Mutating a helical minibinder against TsaE

The starting design is a 65-residue minibinder whose two helices lie against a surface made mostly of loops. Its target is the tRNA threonylcarbamoyladenosine biosynthesis protein TsaE from Eubacteriales. All structures and outcomes here are computed predictions, untested by experiment.

Target sequence: MNEDKDKTKKSEVSDSPSGQVYESFSREDTYNFAKKLGENARPGQVFCLSGDLGVGKTVFAQGFGAGIGVTEPMSSPTFTILQEYTEGRLPLYHYDVYRIGDADELEETGFYEYVGGDGVALIEWAELVRDEIPETALWIKIEKDVEKGFDYRRITM

Starting design: PSAEQARRNQEIEQRLLEFLARLRRIVRALVKRAEAAGDEEAVRRLREGFREVADAVMAYLAANQ

A model of the two together, with the target as the first chain:
């Protein structure tokens, strides 16, 4: 008895470049997902990372950097706006832009040169400067879901 | 926090971020005028003022997580 086609549930089919969902059940899961993204990152790519405070954006950034080959500690560059990491296979430009009030301030950080340039940009709070973000940017959203557990995170691309 | 409380917290955060985005656009316009006038002190004060509001919003969000 092998007629395994009629029992195929549609729940297994979901392959959209936008709206892909990854379910993370630990900080390690989030880190490893981000690491795979960093390992595959290519010059000129821009990753915009959104999510509530405390959702795991720093853990994501650490994994992403590790995927590129960054071994030094990473944290959100809240006051410096930009932290550049050059020890990996590509320059990594880690931005936190919530304190930026105008375009000239962004320009002073090298934003228009680095974002979309020779390395990879990872931008936190990019929604606040959406008009400055290239249309080709990859938007990554990290969400909690309390019904699935304290450590659960839904990562949507 | 309950599922309902989590949704409310997300809605509040979204509205505060929308407020910051609108304030940013105003500050950008004012900084542009101050730059055209050569008023570097006004530019500095406008940027500091925006940062103070942004920091207060983030502090509120952190305290309510």
């Amino acid at each position: 008895m092998n007629e395994d086609k009629d029992k195929t549930k549609k729940s297994e089919v979901s392959d959209s470049p936008s709206g892909q969902v990854y379910e993370s059940f630990s900080r390690e899961d989030t880190y490893n997902f981000a690491k795979k993204l960093g390992e595959n990152a290519r010059p000129g790519q821009v990753f915009c990372l959104s999510g509530d405070l405390g959702v795991g954006k720093t853990v994501f950034a650490q994994g992403f950097g590790a995927g590129i080959g960054v071994t030094e500690p990473m944290s959100s560059p809240t006051f410096t706006i930009l932290q550049e990491y050059t020890e990996g296979r590509l320059p990594l430009y880690h931005y936190d832009v919530y304190r930026i009030g105008d375009a000239d301030e962004l320009e002073e950080t090298g934003f228009y040169e680095y974002v979309g340039g020779d390395g990879v940009a990872l931008i936190e709070w990019a929604e606040l400067v959406r008009d400055e973000i290239p249309e080709t940017a990859l938007w990554i959203k990290i969400e909690k879901d309390v019904e699935k557990g304290f450590d659960y995170r839904r990562i949507t691309m | 926090p309950s599922a309902e409380q989590a949704r409310r917290n997300q809605e509040i955060e979204q509205r505060l971020l929308e407020f910051l985005a609108r304030l940013r656009r105003i500050v950008r316009a004012l900084v542009k005028r101050a730059e055209a006038a050569g008023d570097e002190e006004a530019v500095r004060r406008l940027r500091e003022g925006f940062r103070e509001v942004a920091d207060a919003v983030m502090a509120y969000l952190a305290a309510n997580q």

On the binder's first helix, Leu17 and Leu20 meet a hydrophobic patch formed by target Trp125 and Leu128, and Arg24 hydrogen bonds to the backbone of target Ile100. The second helix follows the target loop from Tyr98 to Asp102, with binder Arg47 and Arg51 pairing with target Asp102 and Glu105, respectively. Each round mutates the parent, meaning the best design so far.

Round 1 makes Asp55Thr+Leu61Glu+Ala62Lys on the second helix. Asp55 hydrogen bonds to target Tyr98 and forms a salt bridge with target Arg99, while the other two graze target Leu53. The predicted effect on binding is strongly detrimental. The variant has no reliable pose, so the cause is uncertain, though losing the salt bridge and placing charges beside a leucine could both contribute.

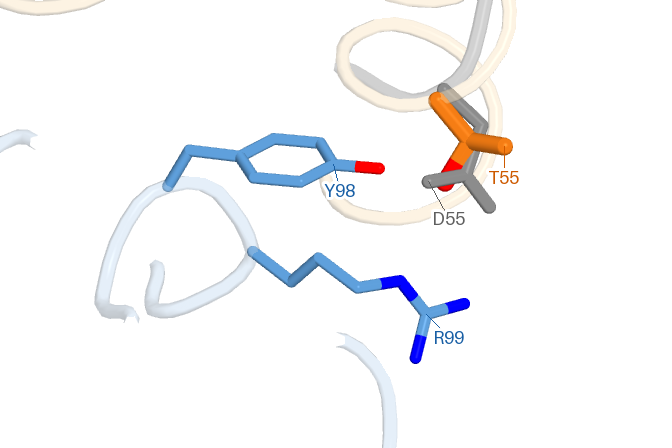
Asp55Thr overlaid on the parent's pose, with the old side chain gray, the new one orange, and target Tyr98 and Arg99 blue. These views use one predicted model apiece and draw its polar contacts as dashes; a bond that most other predictions lack is treated as absent in the text.

Round 2 tries Leu17Met+Asp55Thr+Ala62Arg. Leu17 rests on target Trp125 and Leu128, Asp55 pairs with target Arg99, and Ala62 sits beside target Leu53. Binding drops, per the model, and no dependable pose emerges. Threonine cannot replace the aspartate's charge, which may matter, but its effect is not isolated.

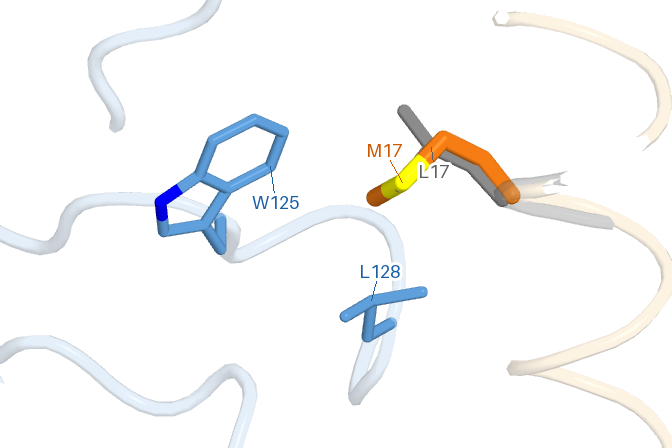
Leu17Met overlaid on the parent's pose, beside target Trp125 and Leu128.

Round 3 makes Phe50Arg alone, replacing a second-helix ring that lies against target Arg99, Ile100 and Gly101. The mutation is predicted to be a wash and is not kept. Arg50 still touches target Gly101, hydrogen bonds to the backbone of target Arg99 and forms a salt bridge with target Glu105. Losses elsewhere, including the bridge from binder Arg28 to target Glu132, may offset those gains.

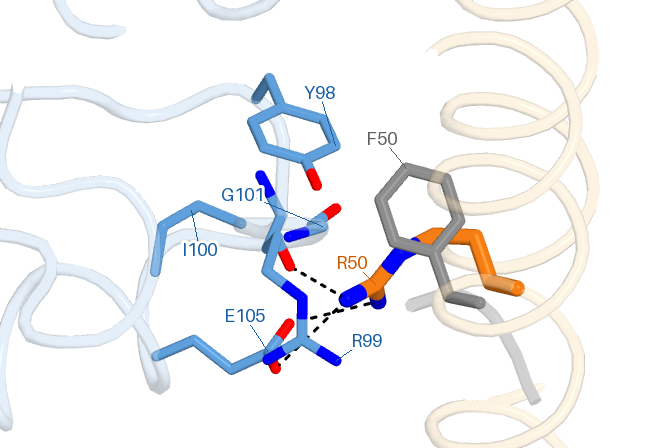
Phe50Arg with target Arg99, Ile100, Gly101 and Glu105.

Round 4 combines Gln10Arg+Asp55Thr+Tyr60Phe. Gln10 brushes target Asp52, Asp55 holds target Tyr98 and Arg99, and Tyr60 has no consistent partner. The computed effect is strongly unfavorable, and the binder cannot be placed with confidence. Asp55Thr is shared with rounds 1 and 2, which makes it the natural suspect without proving it responsible.

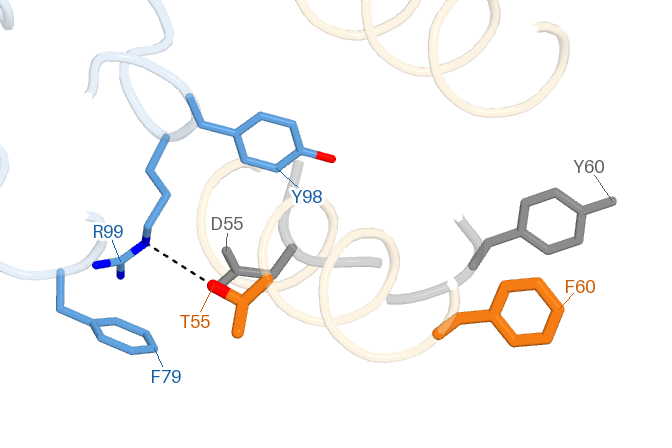
Asp55Thr+Tyr60Phe with target Phe79, Tyr98 and Arg99.

Round 5 tries Phe19Asp+Ala42Leu+Phe50Arg. Phe19 on the first helix and Ala42 on the second make no lasting target contact, while Phe50 covers the target loop at Arg99 to Gly101. Modelled binding rises sharply, and this variant becomes the parent. Arg50 makes the same contacts as in round 3. Binder Leu20 now meets target Tyr98, the backbone of binder Ala54 hydrogen bonds to that tyrosine, and binder Met58 reaches target Leu53.

Since Phe50Arg alone changes little, the gain appears to need one or both of its companions. Neither Asp19 nor Leu42 steadily touches the target, so their contacts do not explain it. They might alter how the helices settle together.

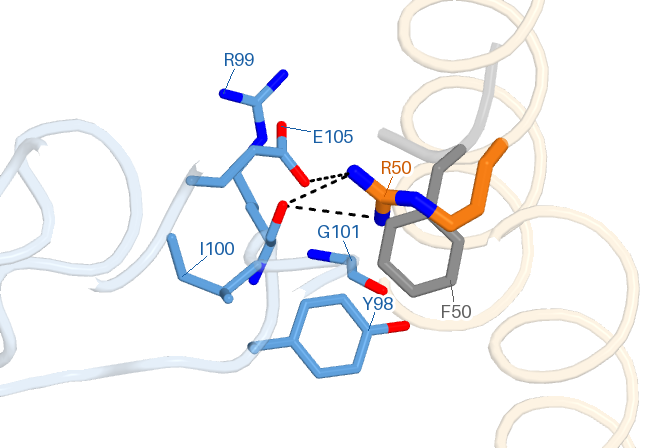
Phe50Arg beside target Tyr98, Arg99, Gly101 and Glu105.

Round 6 makes Arg28Lys, at a first-helix position that leans on target Asp102. The prediction is a wash, and the parent stays. Lys28 only skims target Gly101 and Asp102, suggesting that close packing here is dispensable, at least while the positive charge remains.

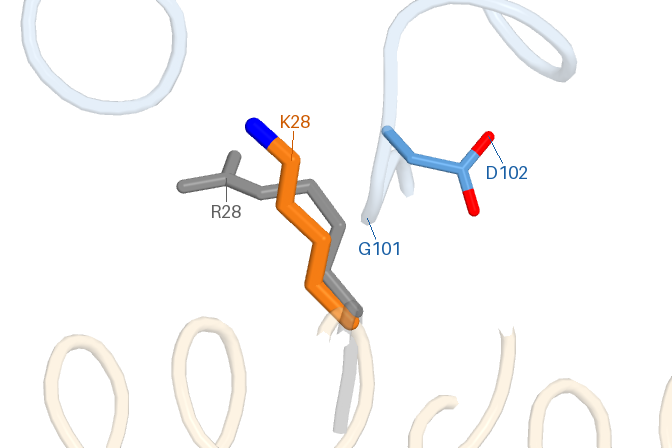
Arg28Lys with target Gly101 and Asp102.

Round 7 combines Arg28Gln+Arg47Tyr+Gln65Val. Arg28 touches target Asp102, Arg47 forms a salt bridge with that aspartate and lies against target Glu105, and the terminal Gln65 meets target Leu53. The predicted effect is severely detrimental, with no trustworthy pose. Removing two positive charges from beside an acidic patch is a plausible cause.

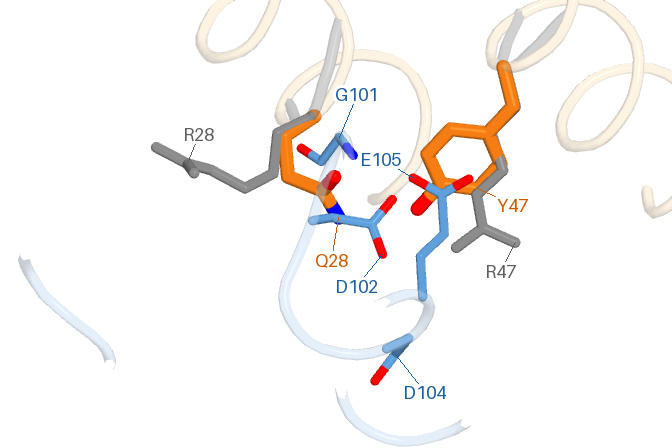
Arg28Gln+Arg47Tyr overlaid on the parent's pose, near target Asp102, Asp104 and Glu105.

Round 8 tries Arg50Gly, removing the side chain that links the backbone of target Arg99 with target Gly101 and Glu105. Binding falls steeply, per the model, and the binder's placement becomes uncertain. This single mutation indicates that the parent depends on Arg50. Glycine offers none of its side-chain interactions and may also loosen the helix.

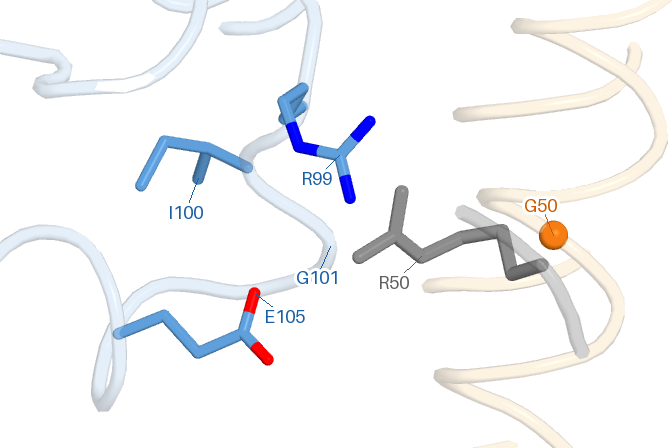
Arg50Gly with target Arg99, Ile100, Gly101 and Glu105.

Round 9 makes Ala3Trp+Glu13Val+Leu20Ile along the first helix. Ala3 grazes target Val146, and Leu20 touches target Tyr98. Glu13 lies against the like-charged target Asp52 and hydrogen bonds to the backbone of target Leu53. The set is expected to be a wash and is dropped. Trp3 settles on target Val146 and binder Gln65 gains a hydrogen bond to the backbone of target Gly54, while Val13 and Ile20 disengage. These changes may cancel, or each may matter little.

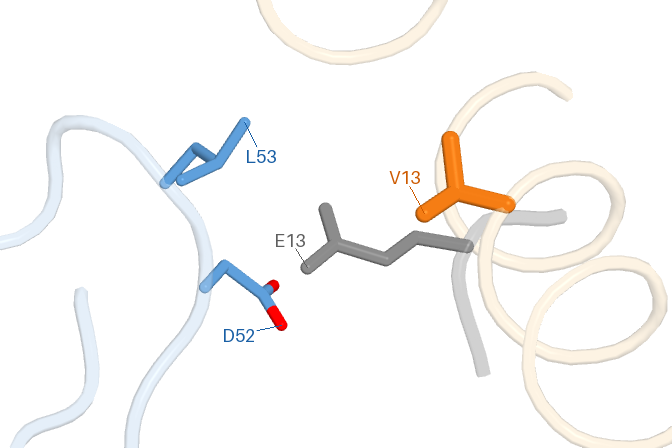
Glu13Val with target Asp52 and Leu53.

Round 10 combines Arg24Tyr+Arg28Ser+Arg50Met. Arg24 hydrogen bonds to the target backbone at Ile100 and Leu128, Arg28 touches target Asp102, and Arg50 engages target Arg99, Gly101 and Glu105. The computed effect is strongly detrimental. Tyr24 spreads over target Ile100 through Ala103 and Val129, and both it and Ser28 hydrogen bond to the backbone of target Ala103. Met50 retains only target Gly101. The new contacts apparently cannot make up for three arginines on this acidic surface.

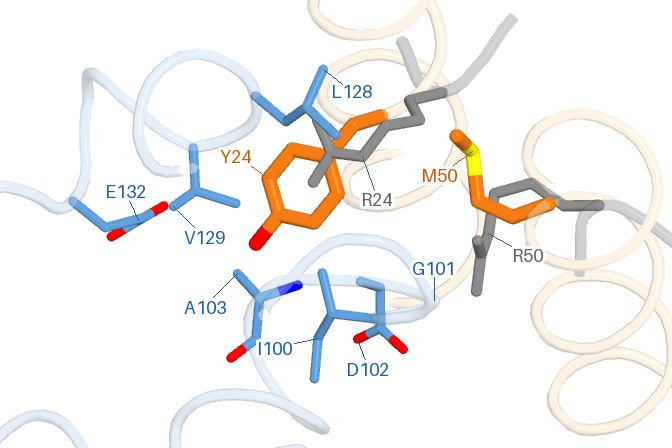
Arg24Tyr+Arg50Met with target Ile100 through Ala103, Leu128 and Val129.

Round 11 tries Glu13Arg+Arg47Tyr+Met58Leu. Glu13 contacts target Asp52 and Leu53, Arg47 pairs with target Asp102, and Met58 nestles among target Leu53, Tyr98 and Trp125. Predicted binding drops a long way, leaving no reliable pose. Arg47Tyr recurs from round 7, so its lost salt bridge is suspect, although branched leucine may also fit poorly in the methionine's place.

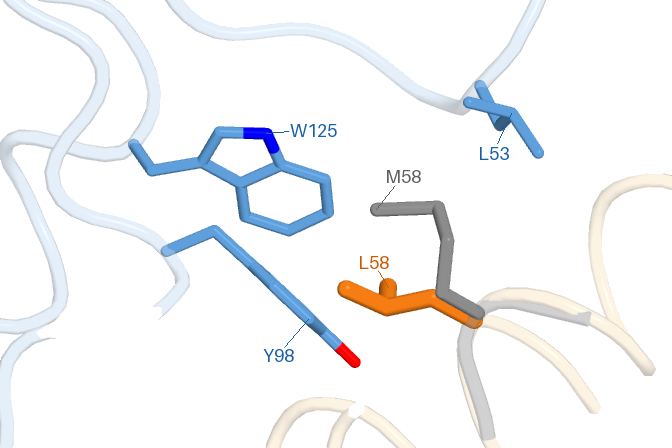
Met58Leu overlaid on the parent's pose, among target Leu53, Tyr98 and Trp125.

Round 12 makes Glu13Gln, neutralizing the carboxylate next to target Asp52. It is likely a wash, by the model's estimate, and is not carried forward. Gln13 hydrogen bonds to that aspartate, and binder Gln65 trades its contact with target Leu53 for a hydrogen bond to the backbone of target Gly54. The apparent charge repulsion seems to cost the parent little.

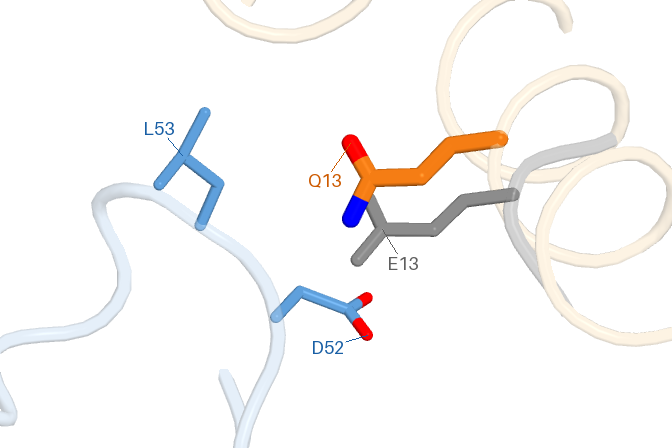
Glu13Gln with target Asp52 and Leu53.

Round 13 tests Gln10Arg by itself, where the first helix just reaches target Asp52. The predicted effect is neutral, and the parent is unchanged. Arg10 makes the same glancing contact without forming a salt bridge, so it probably sits too far out to use the opposite charge.

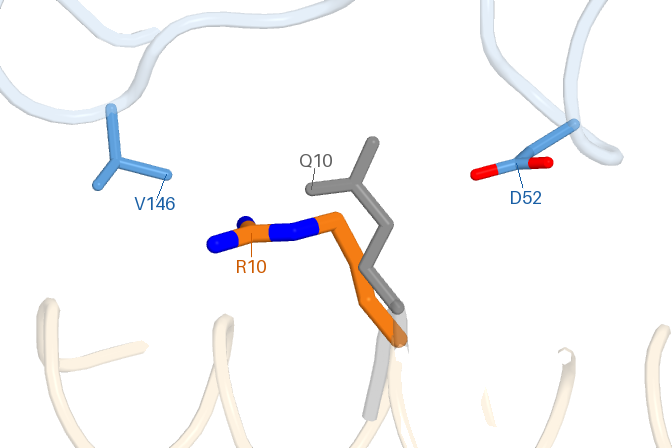
Gln10Arg with target Asp52 and Val146.

Round 14 tries Arg50Tyr, exchanging the arginine that bonds to target Glu105 and the backbone of target Arg99. Binding declines sharply, per the model. Tyr50 covers target Arg99, Ile100 and Gly101, much as the original phenylalanine does, and hydrogen bonds to the backbone of target Tyr98. The missing salt bridge may be the cost. Because phenylalanine and arginine perform alike in the starting design, this preference seems to depend on the surrounding sequence.

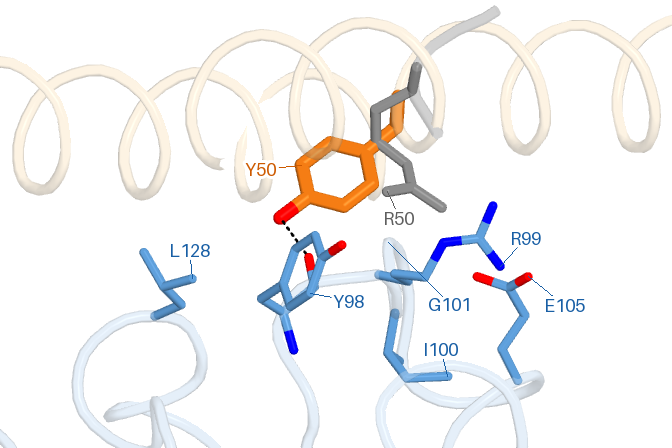
Arg50Tyr with target Tyr98 through Gly101 and Glu105.

Round 15 combines Ala3Leu+Arg28Ser+Arg51Glu. Ala3 brushes target Val146, Arg28 rests on target Asp102, and Arg51 pairs with target Glu105 while lying near the like-charged target Arg99. The set is predicted to be a major setback, with no dependable pose. Glu51 would turn an attraction to target Glu105 into repulsion, though the lost charge at binder position 28 may contribute too.

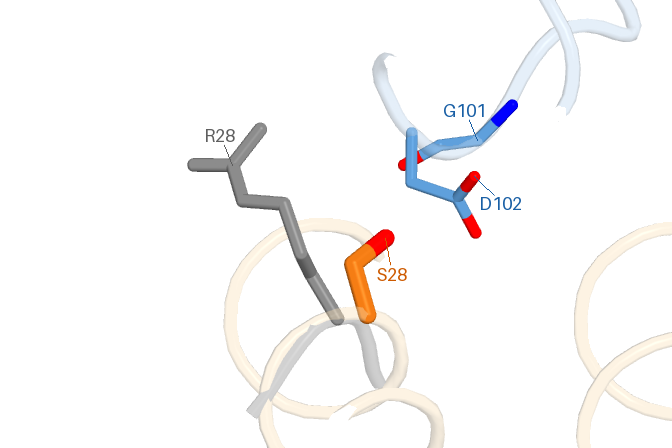
Arg28Ser overlaid on the parent's pose, near target Gly101 and Asp102.

Round 16 makes Gln10Arg+Leu17Tyr+Ala62Ile. Leu17 lies on target Trp125, while Gln10 and Ala62 graze target Asp52 and Leu53, respectively. The computed effect is neutral, so the parent stands. Tyr17 keeps the tryptophan contact, Ile62 remains marginal, and Arg10 has no regular partner. Binder position 17 appears to accept either an aliphatic or an aromatic surface.

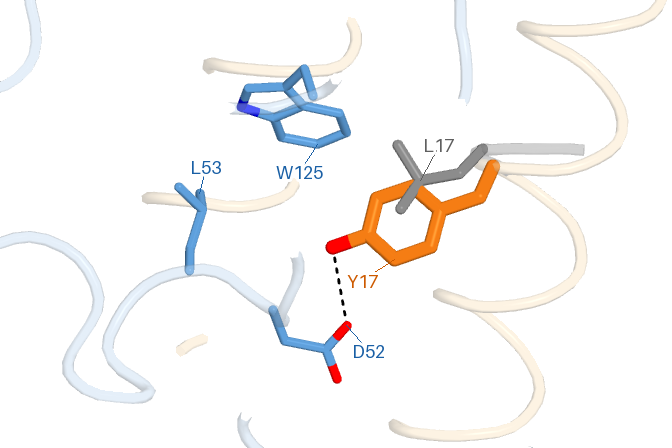
Leu17Tyr with target Asp52, Leu53 and Trp125.

Round 17 tries Leu61Trp near the end of the second helix, where leucine scarcely reaches target Leu53. Modelled binding holds steady, and the mutation is not kept. Trp61 contacts target Asp52, Leu53 and Trp125, while binder Glu13 loses its hydrogen bond to the backbone of target Leu53. The cost of accommodating a bulky ring may cancel the extra packing.

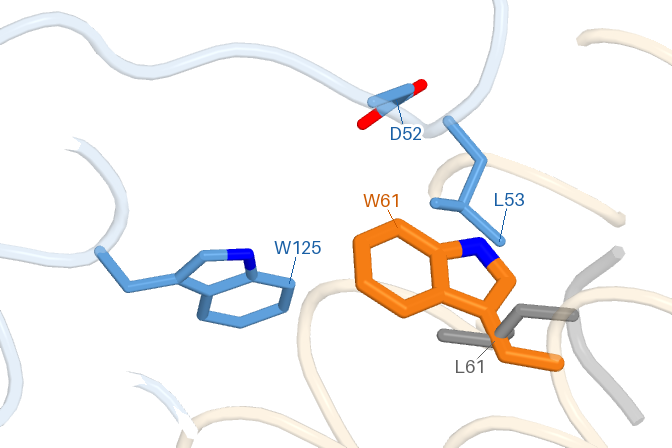
Leu61Trp with target Asp52, Leu53 and Trp125.

Round 18 makes Leu61Met, replacing the same leucine at the edge of target Leu53. It is predicted to be an improvement and becomes the parent. Met61 lies against target Trp125, while binder Glu13 gives up its packing with target Asp52 and its hydrogen bond to target Leu53. Tryptophan also reaches target Trp125, so contact alone is not the explanation. A slender, flexible chain with a polarizable sulfur may fit against the ring more comfortably.

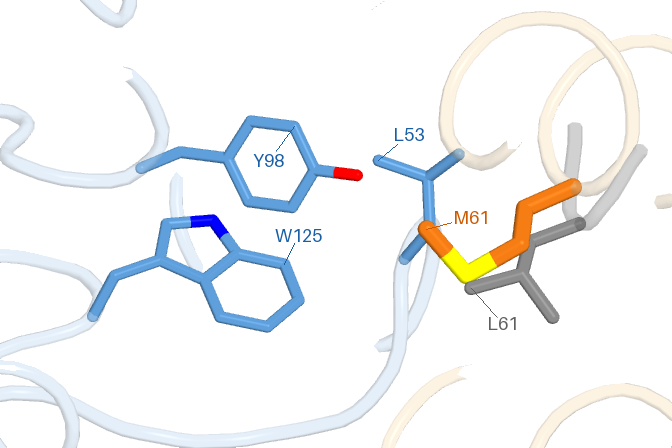
Leu61Met with target Leu53, Tyr98 and Trp125.

Round 19 combines Arg50Ala+Ala54Met+Ala62Met. Arg50 engages target Arg99, Gly101 and Glu105, Ala54 sits on target Tyr98, and Ala62 skims target Leu53. The predicted effect is strongly detrimental. Ala50 loses touch with the target, Met54 preserves the packing and backbone hydrogen bond with target Tyr98, and Met62 rests on target Leu53. Given rounds 8 and 14, losing the arginine is the likeliest cause.

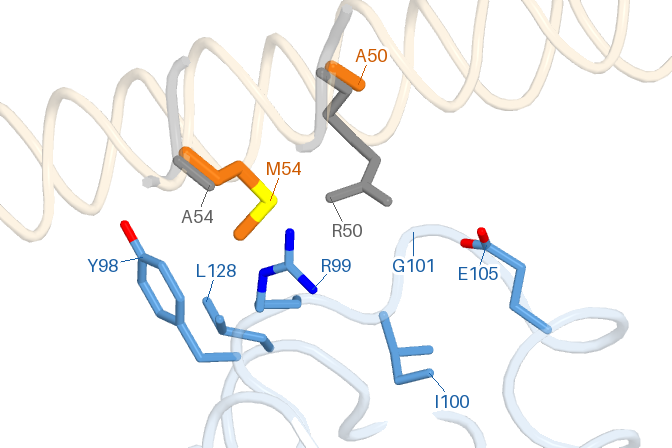
Arg50Ala+Ala54Met with target Tyr98, Arg99, Gly101 and Glu105.

The best design overall comes from round 18 and carries Phe19Asp+Ala42Leu+Phe50Arg+Leu61Met. It is predicted to bind far better than the starting design, with a confidently modelled interface.

Final design: PSAEQARRNQEIEQRLLEDLARLRRIVRALVKRAEAAGDEELVRRLREGRREVADAVMAYMAANQ

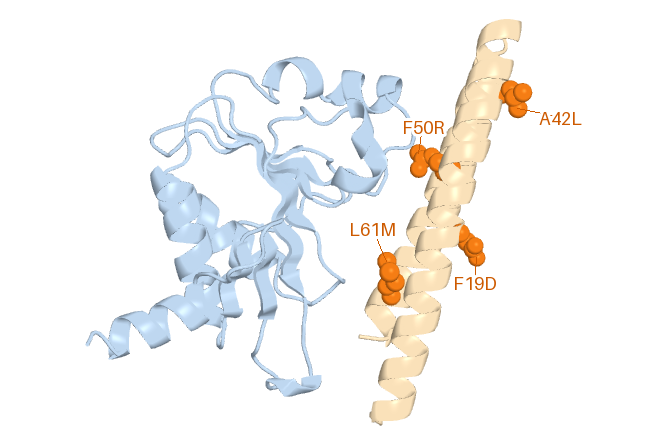
The final complex, with the target pale blue, the binder pale orange and the side chains that differ from the start as orange spheres.

The predictions favor a binder that brings positive charge to the target stretch from Arg99 to Glu105. The firmest case is binder Arg50, which joins a backbone hydrogen bond to a salt bridge. Binder Arg24 bonds to the target backbone, Arg47 and Arg51 pair with target Asp102 and Glu105, and binder Asp55 answers target Arg99. All four look worth keeping, although they are only ever mutated in combinations. Binder Asp19 and Leu42 are also best retained together, despite their unexplained role.

Around target Leu53, Tyr98 and Trp125, the predictions favor hydrophobic side chains, supplied by binder Leu17, Leu20, Ala54, Met58 and Met61, with methionine preferred to leucine or tryptophan at position 61. The substitutions tried at binder positions 3, 10 and 13 bring no predicted gain. The changes to avoid are replacing Arg50 with a small or aromatic residue, stripping or reversing the charges that pair with the target, and giving up those polar interactions for more packing.